The target is a putative ribosomally synthesized peptide with a nif11-like leader, from Prolixibacteraceae.

Target sequence, possibly one domain of the protein: MAINDAMKFIRESQKDYELRKQVNQCTPDDLFEKLKALGYEFDQSEFEESINMMHVKCQFEEQANQLMQTDMWFKMLLS

Starting antibody Fv, with VH and VL each numbered sequentially: VH: QVQLVESGGGLIQPGGSLRLSCAASGFTLSDYLMSWVRQAPGKGLEWVSVIYSETLAKYADSVKGRFTISRDNSKNTLYLQMNSLRAEDTAVYYCARNRSGFTSLDYWGQGTLVTVSS VL: QSALTQPPSASGSPGQSVTISCTGTSSDVVSINFVSWYQQHPGKAPKLMIYEASKRPSGVPDRFSGSKSGNTASLTVSGLQAEDEADYYCSSVNFKKQTQVFGGGTKLTVL

Predicted structure:
């Protein structure tokens, strides 16, 4: 559930501007609570594991580029 | 425990070829991005290559077209095929495991020396 | 020229604090937010000391700390010990090429 929610969030945030806009309004302290309210229940370690699982399945440079940008965007929200 | 052991280094003439191996233990190699990093004698670290999957790898410009990173999952072993070797390729070559899909490298092997000399 | 600039050397006496800088030469290519720091003793492999600018892997003493400001990341070694004498490298990501880049390294001497 938790890994699946993180992978779902990663895929949907890449495609959905309004989702990214809502998430960008979070503070580090309320990020995961807001994500849960949006239907995504996971913690930071589950996000990191999901990124790694998705990176090792990349077959094209564009997939890897997009995943890297999503990872960096999310980690900036926690800083 | 996580361990990486490089082998296959040696003395080779310019224009020659050499294949380095990195035997991984304590984790499944294909679950992680894996990198090669080199260090010329008395010099700093230089990233060489990363492998994502069997169809996707990235290379430093200095080695692109000459080096090929690969792996054999049945042997849990990473490889670096080095062709058209040049004197500037002389270095200790490290294999390393990428952390969390980023380029931070959390485990390193001991290194294997490649000397390219006429 | 490396895209990450470090001073070639730094020094301090036992018990003091020393800070090593790592400055990006182009912020649209290399991100300071994802800087890693590596310690390398002579003849040994590098060891990861800090990742993502300020996070410490398990087993790294908390006297090693990382920070960032503007386009500069910093490694601070507090309570300096003789064993801290080593070369230190920063590293980050080239976004355009999606490759890892290293700084030129800093030789830390414990006086």

All structures and effects on binding described here were computed, and none was measured.

## Step 1: VH R99 and G101

VH R99->T and G101->A together were expected to reduce affinity. In CDR-H3, R99 had grazed target E48, while G101 had brushed target N52 and H55. Neither replacement could be placed reliably, so the contacts offered no explanation, and the starting Fv remained the working design.

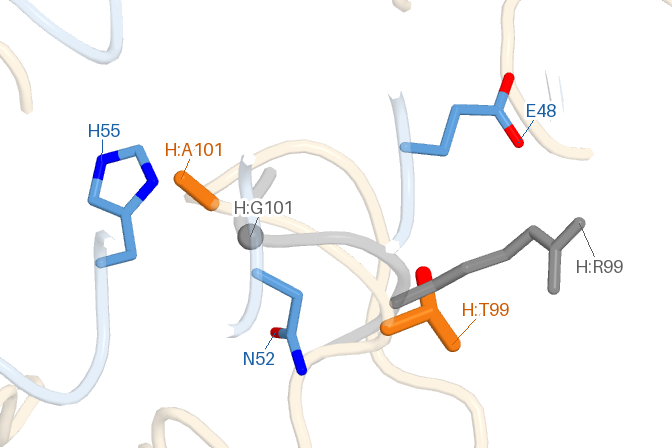
VH R99->T and G101->A with target E48, N52 and H55; close-ups show old side chains in gray, new ones in orange and target residues in blue. Here and below, any dashes link polar atoms that lie close in one sampled model; only those that persist from model to model count as bonds in the text.

## Step 2: VH D31 and G101

With VH D31->N and G101->S, predicted affinity rose, and both were kept. Position 31 in CDR-H1 exchanged a backbone hydrogen bond to target N52 for light contact with N52 and V56. S101 just reached target D71, and VL N33 gained contact with target M76. Removing a negative charge or adding a hydroxyl may have helped, but neither was tested alone.

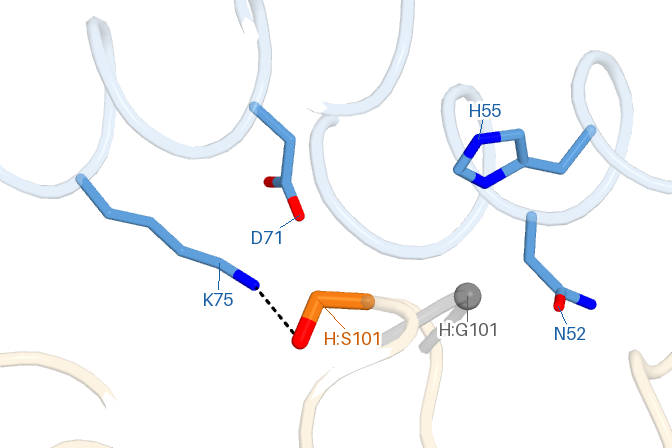
VH G101->S with target N52, H55, D71 and K75.

## Step 3: VL E52

The calculation disfavored VL E52->R, and it was dropped. This CDR-L2 glutamate had formed a salt bridge with target K75, despite lying near the like-charged target E48. Arginine still lay against K75 and hydrogen-bonded to its backbone, but put a positive charge beside it. The salt bridge apparently mattered more than relief from E48.

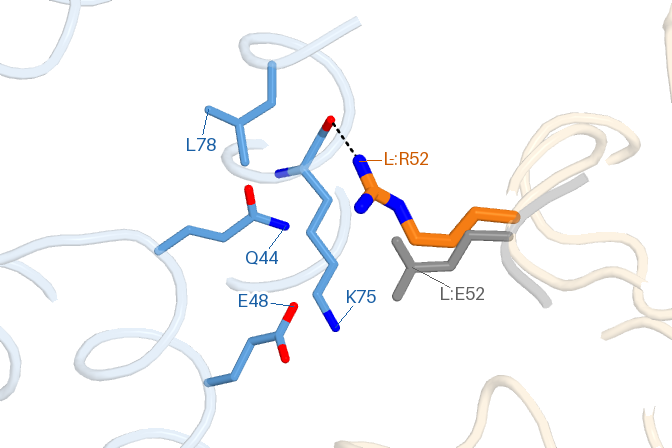
VL E52->R with target Q44, E48, K75 and L78.

## Step 4: VL F95

VL F95->M was predicted to be beneficial and joined the working design. Both side chains rested against target M72 from CDR-L3. With the partner unchanged, a plausible inference is that flexible methionine fitted this helical surface better than a rigid ring.

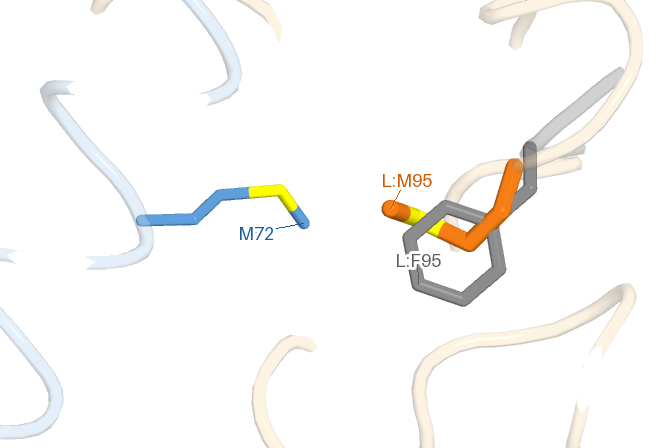
VL F95->M with target M72.

## Step 5: VL T99

VL T99->V was predicted to be neutral and was not retained. Neither residue made lasting contact with the target from this CDR-L3 position, so replacing a hydroxyl with a methyl probably had little to act on.

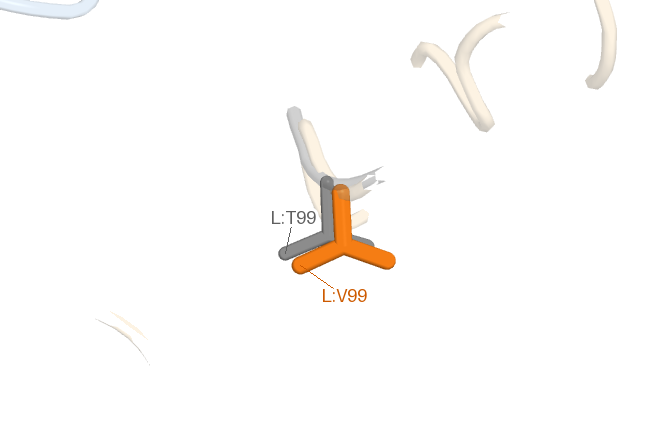
VL T99->V, with no target residue near enough to draw.

## Step 6: VH Y52

Predicted affinity fell with VH Y52->H, so tyrosine stayed. From CDR-H2 it had spanned target H55 and A64, whereas the smaller, more polar histidine reached only H55. The lost nonpolar contact with A64 was a likely cost.

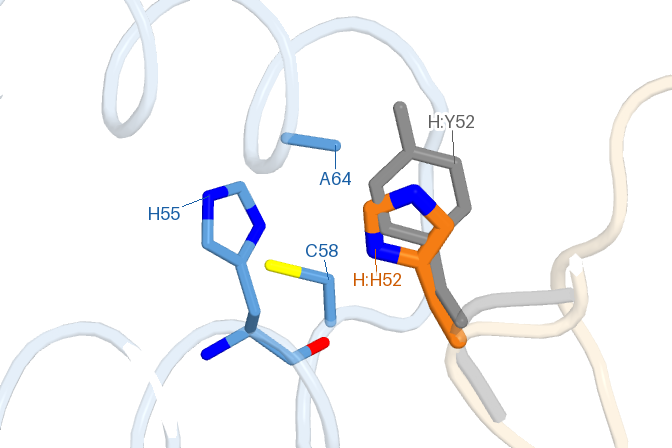
VH Y52->H with target H55, C58 and A64.

## Step 7: VL Q98

VL Q98->A left predicted affinity about the same and was not adopted. The CDR-L3 glutamine had lain against target N65 and M68, and alanine kept only M68. Meanwhile, VH K58 gained a salt bridge with target E61. Either the N65 contact was worth little or the new bridge offset its loss.

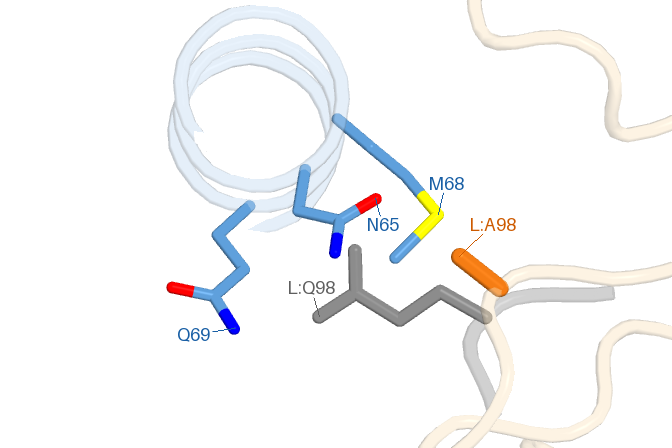
VL Q98->A with target N65, M68 and Q69.

## Step 8: VL N33 and K55

The pairing of VL N33->Y and K55->M was predicted to be deleterious and was discarded. In CDR-L1, tyrosine kept target M76 and added S79, while position 55 in CDR-L2 lost its faint contact with target Q44. VL F34 shifted from target M76 toward M68 and D71, and VL V93 lost target M72. The larger ring may have disturbed its neighbours, though its effect was not isolated.

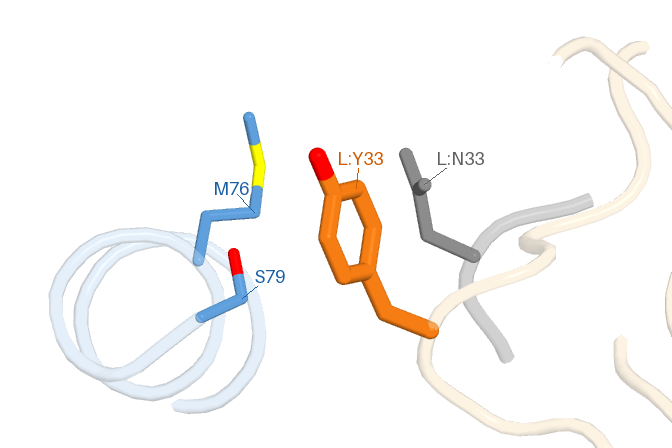
VL N33->Y with target M76 and S79.

## Step 9: VH L56 and VL N33

Combining VH L56->I with VL N33->D was expected to reduce affinity sharply, and neither was kept. Isoleucine in CDR-H2 still covered target C58, Q59, F60 and E61, and aspartate still met target M76. VH S53 and T55 even gained contacts, so the pattern did not explain the drop. Branching near the backbone at 56, or a charge beside nonpolar M76, could have been responsible.

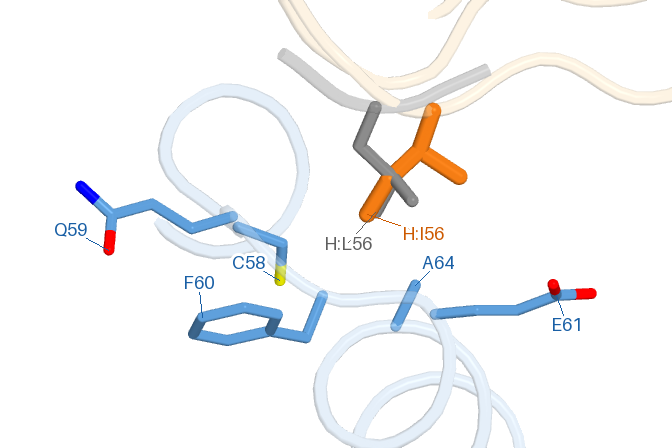
VH L56->I with target C58, Q59, F60, E61 and A64.

## Step 10: VH Y52 and S100

VH Y52->W with S100->G was disfavored by the calculation and set aside. Tryptophan kept target H55 and A64, added C58 and hydrogen-bonded to H55. Glycine in CDR-H3 traded serine's hydrogen bond to target K75 for a backbone bond to target N52. Other polar contacts rearranged, while VL F34 lost target M76 and VL V93 lost target M68. Gains around VH may have come at VL's expense.

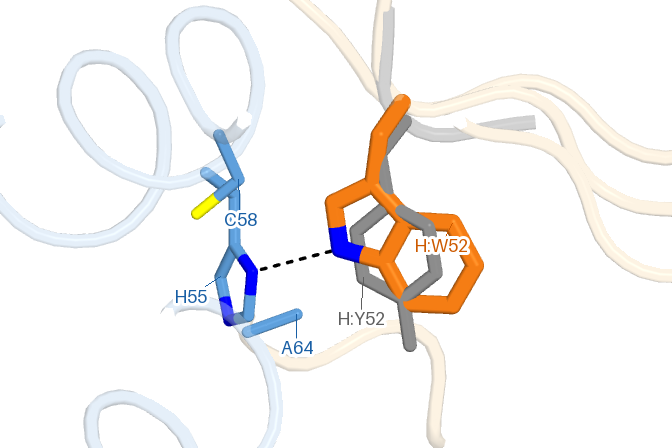
VH Y52->W with target H55, C58 and A64.

## Step 11: VH L56 and VL F34

Predicted affinity fell steeply with VH L56->A and VL F34->L, leaving the working design unchanged. Alanine retained only F60 of the target's C58 to E61 stretch. Leucine in CDR-L1 kept target M72 and K75 but lost M76. Shrinking both hydrophobic side chains probably cost more than the new polar contacts elsewhere returned.

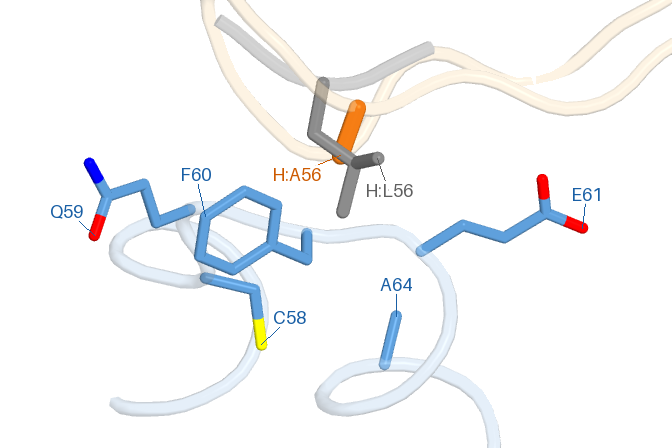
VH L56->A with target C58, Q59, F60, E61 and A64.

## Step 12: VH F102 and VL N94

VH F102->L and VL N94->D were together expected to enhance affinity, and both were carried forward. Leucine in CDR-H3 sat against target M68, as phenylalanine had, while CDR-L3 position 94 stayed out of regular contact. The backbone of VH R99 gained a hydrogen bond to target N52. An aliphatic side chain may have let the loop settle better, but the credit belonged to the pair.

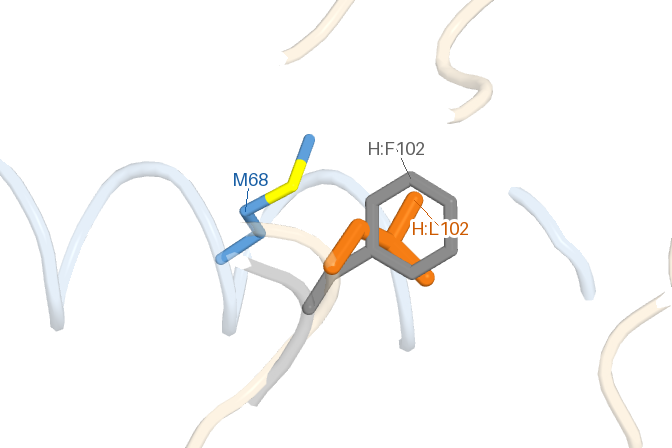
VH F102->L with target M68.

## Step 13: VH S53 and VL V30

VH S53->V with VL V30->L was predicted to be strongly deleterious and was rejected. The CDR-H2 serine had hydrogen-bonded to the backbone of target C58. Valine touched target V56, K57 and C58, but had no hydroxyl to offer. Since CDR-L1 position 30 made no persistent contact before or after, the lost bond was the likelier cause.

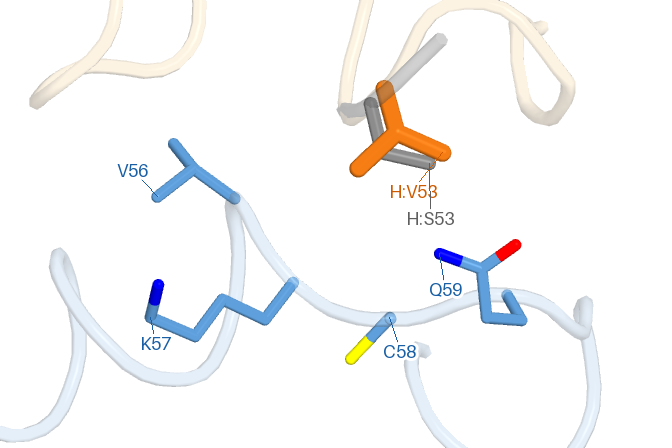
VH S53->V with target V56, K57, C58 and Q59.

## Step 14: VH L29 and VL S31

The calculation favored VH L29->F with VL S31->A, and both entered the working design. Position 29 in CDR-H1 stayed off the interface, while alanine in CDR-L1 now grazed target M72. VH L33 gained contact with target V56, and VH S53 with target K57. The benefit may have come indirectly, through the seating of the loops.

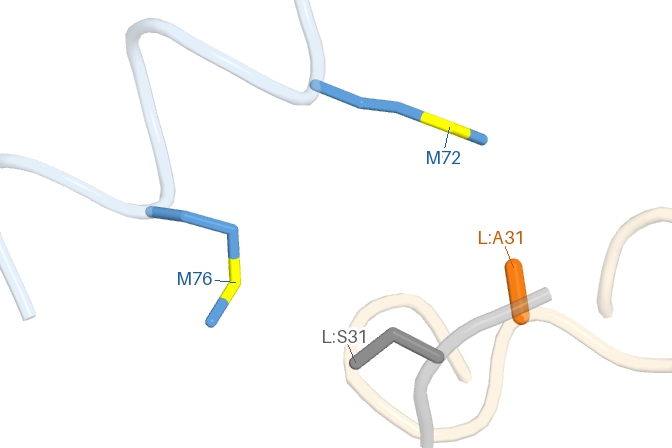
VL S31->A with target M72 and M76.

## Step 15: VL A31 and F34

VL A31->Q and F34->Y brought a large fall in predicted affinity and were not kept. Glutamine made fuller contact with target M72. Tyrosine reached target M68 and hydrogen-bonded to D71 and the M72 backbone, but lost M76. VH S100 lost its own bond to target D71, VL N33 lost target M76, and VL V93 lost target M72. The added polar bulk appeared to displace existing interactions.

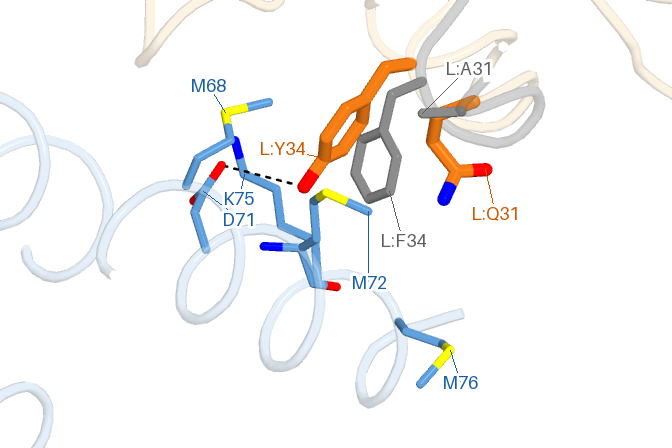
VL F34->Y and A31->Q with target M68, D71, M72, K75 and M76.

## Step 16: VH Y32 and L56

VH Y32->V with L56->Y was expected to reduce affinity and was dropped. In CDR-H1, position 32 lost a marginal contact with target N52 but still brushed V56. Tyrosine at 56 gained target A64 and gave up C58, while VH K58 lost target E61. The ring may have fitted the target loop less well than leucine, although position 32 could also have contributed.

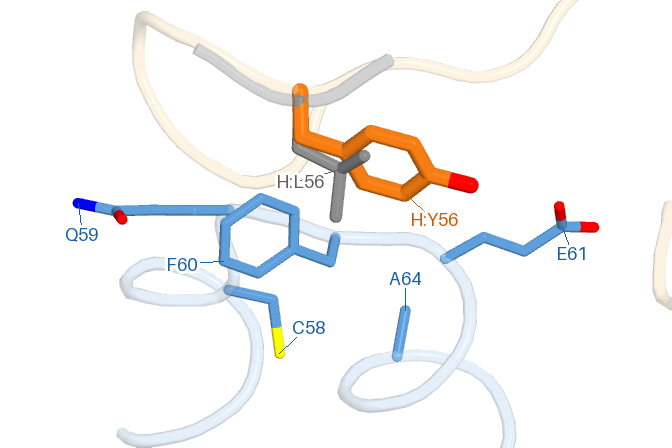
VH L56->Y with target C58, Q59, F60, E61 and A64.

## The resulting design

The best design came from step 14 and carried VH L29->F, D31->N, G101->S and F102->L, with VL S31->A, N94->D and F95->M. Its modelled interface was confident, and its predicted affinity was far above that of the starting Fv.

Final sequences: VH: QVQLVESGGGLIQPGGSLRLSCAASGFTFSNYLMSWVRQAPGKGLEWVSVIYSETLAKYADSVKGRFTISRDNSKNTLYLQMNSLRAEDTAVYYCARNRSSLTSLDYWGQGTLVTVSS VL: QSALTQPPSASGSPGQSVTISCTGTSSDVVAINFVSWYQQHPGKAPKLMIYEASKRPSGVPDRFSGSKSGNTASLTVSGLQAEDEADYYCSSVDMKKQTQVFGGGTKLTVL

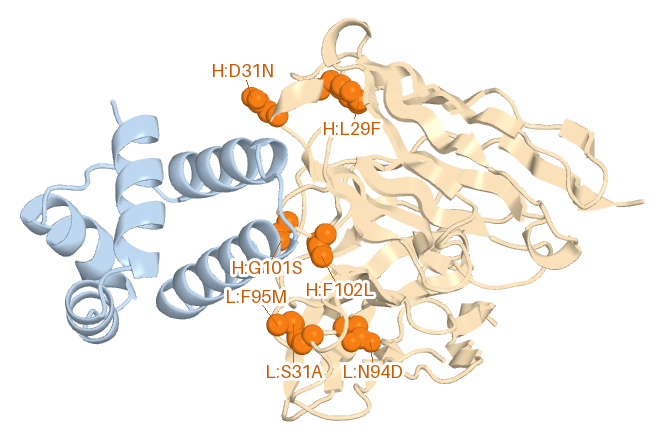
The whole final complex, with the target in pale blue, the binder in pale orange and side chains that differ from the start as orange spheres.

## What the target wants from a binder

The predictions favored nonpolar cover for the target's helical methionines: VH L102 and VL V93 on M68, VL M95 and V93 on M72, and VL F34 across M72, K75 and M76. Around the target loop, they favored tyrosine at VH 52 against H55 and A64, a small hydrogen-bonding serine at VH 53 for the C58 backbone, and leucine at VH 56 along C58 to E61.

Polar contacts completed the modelled interface. VL E52 formed a salt bridge with target K75, as did VH R99 with target E48, while VH S100 hydrogen-bonded to target D71 and K75.

The calculation disfavored a positive charge at VL 52 and histidine at VH 52. Every design that replaced VH S53, VH L56, VL N33 or VL F34 also fared worse, though always with a second mutation present. Overall, the predictions favored modest changes that preserved this arrangement over larger side chains that gained contacts while displacing their neighbours'.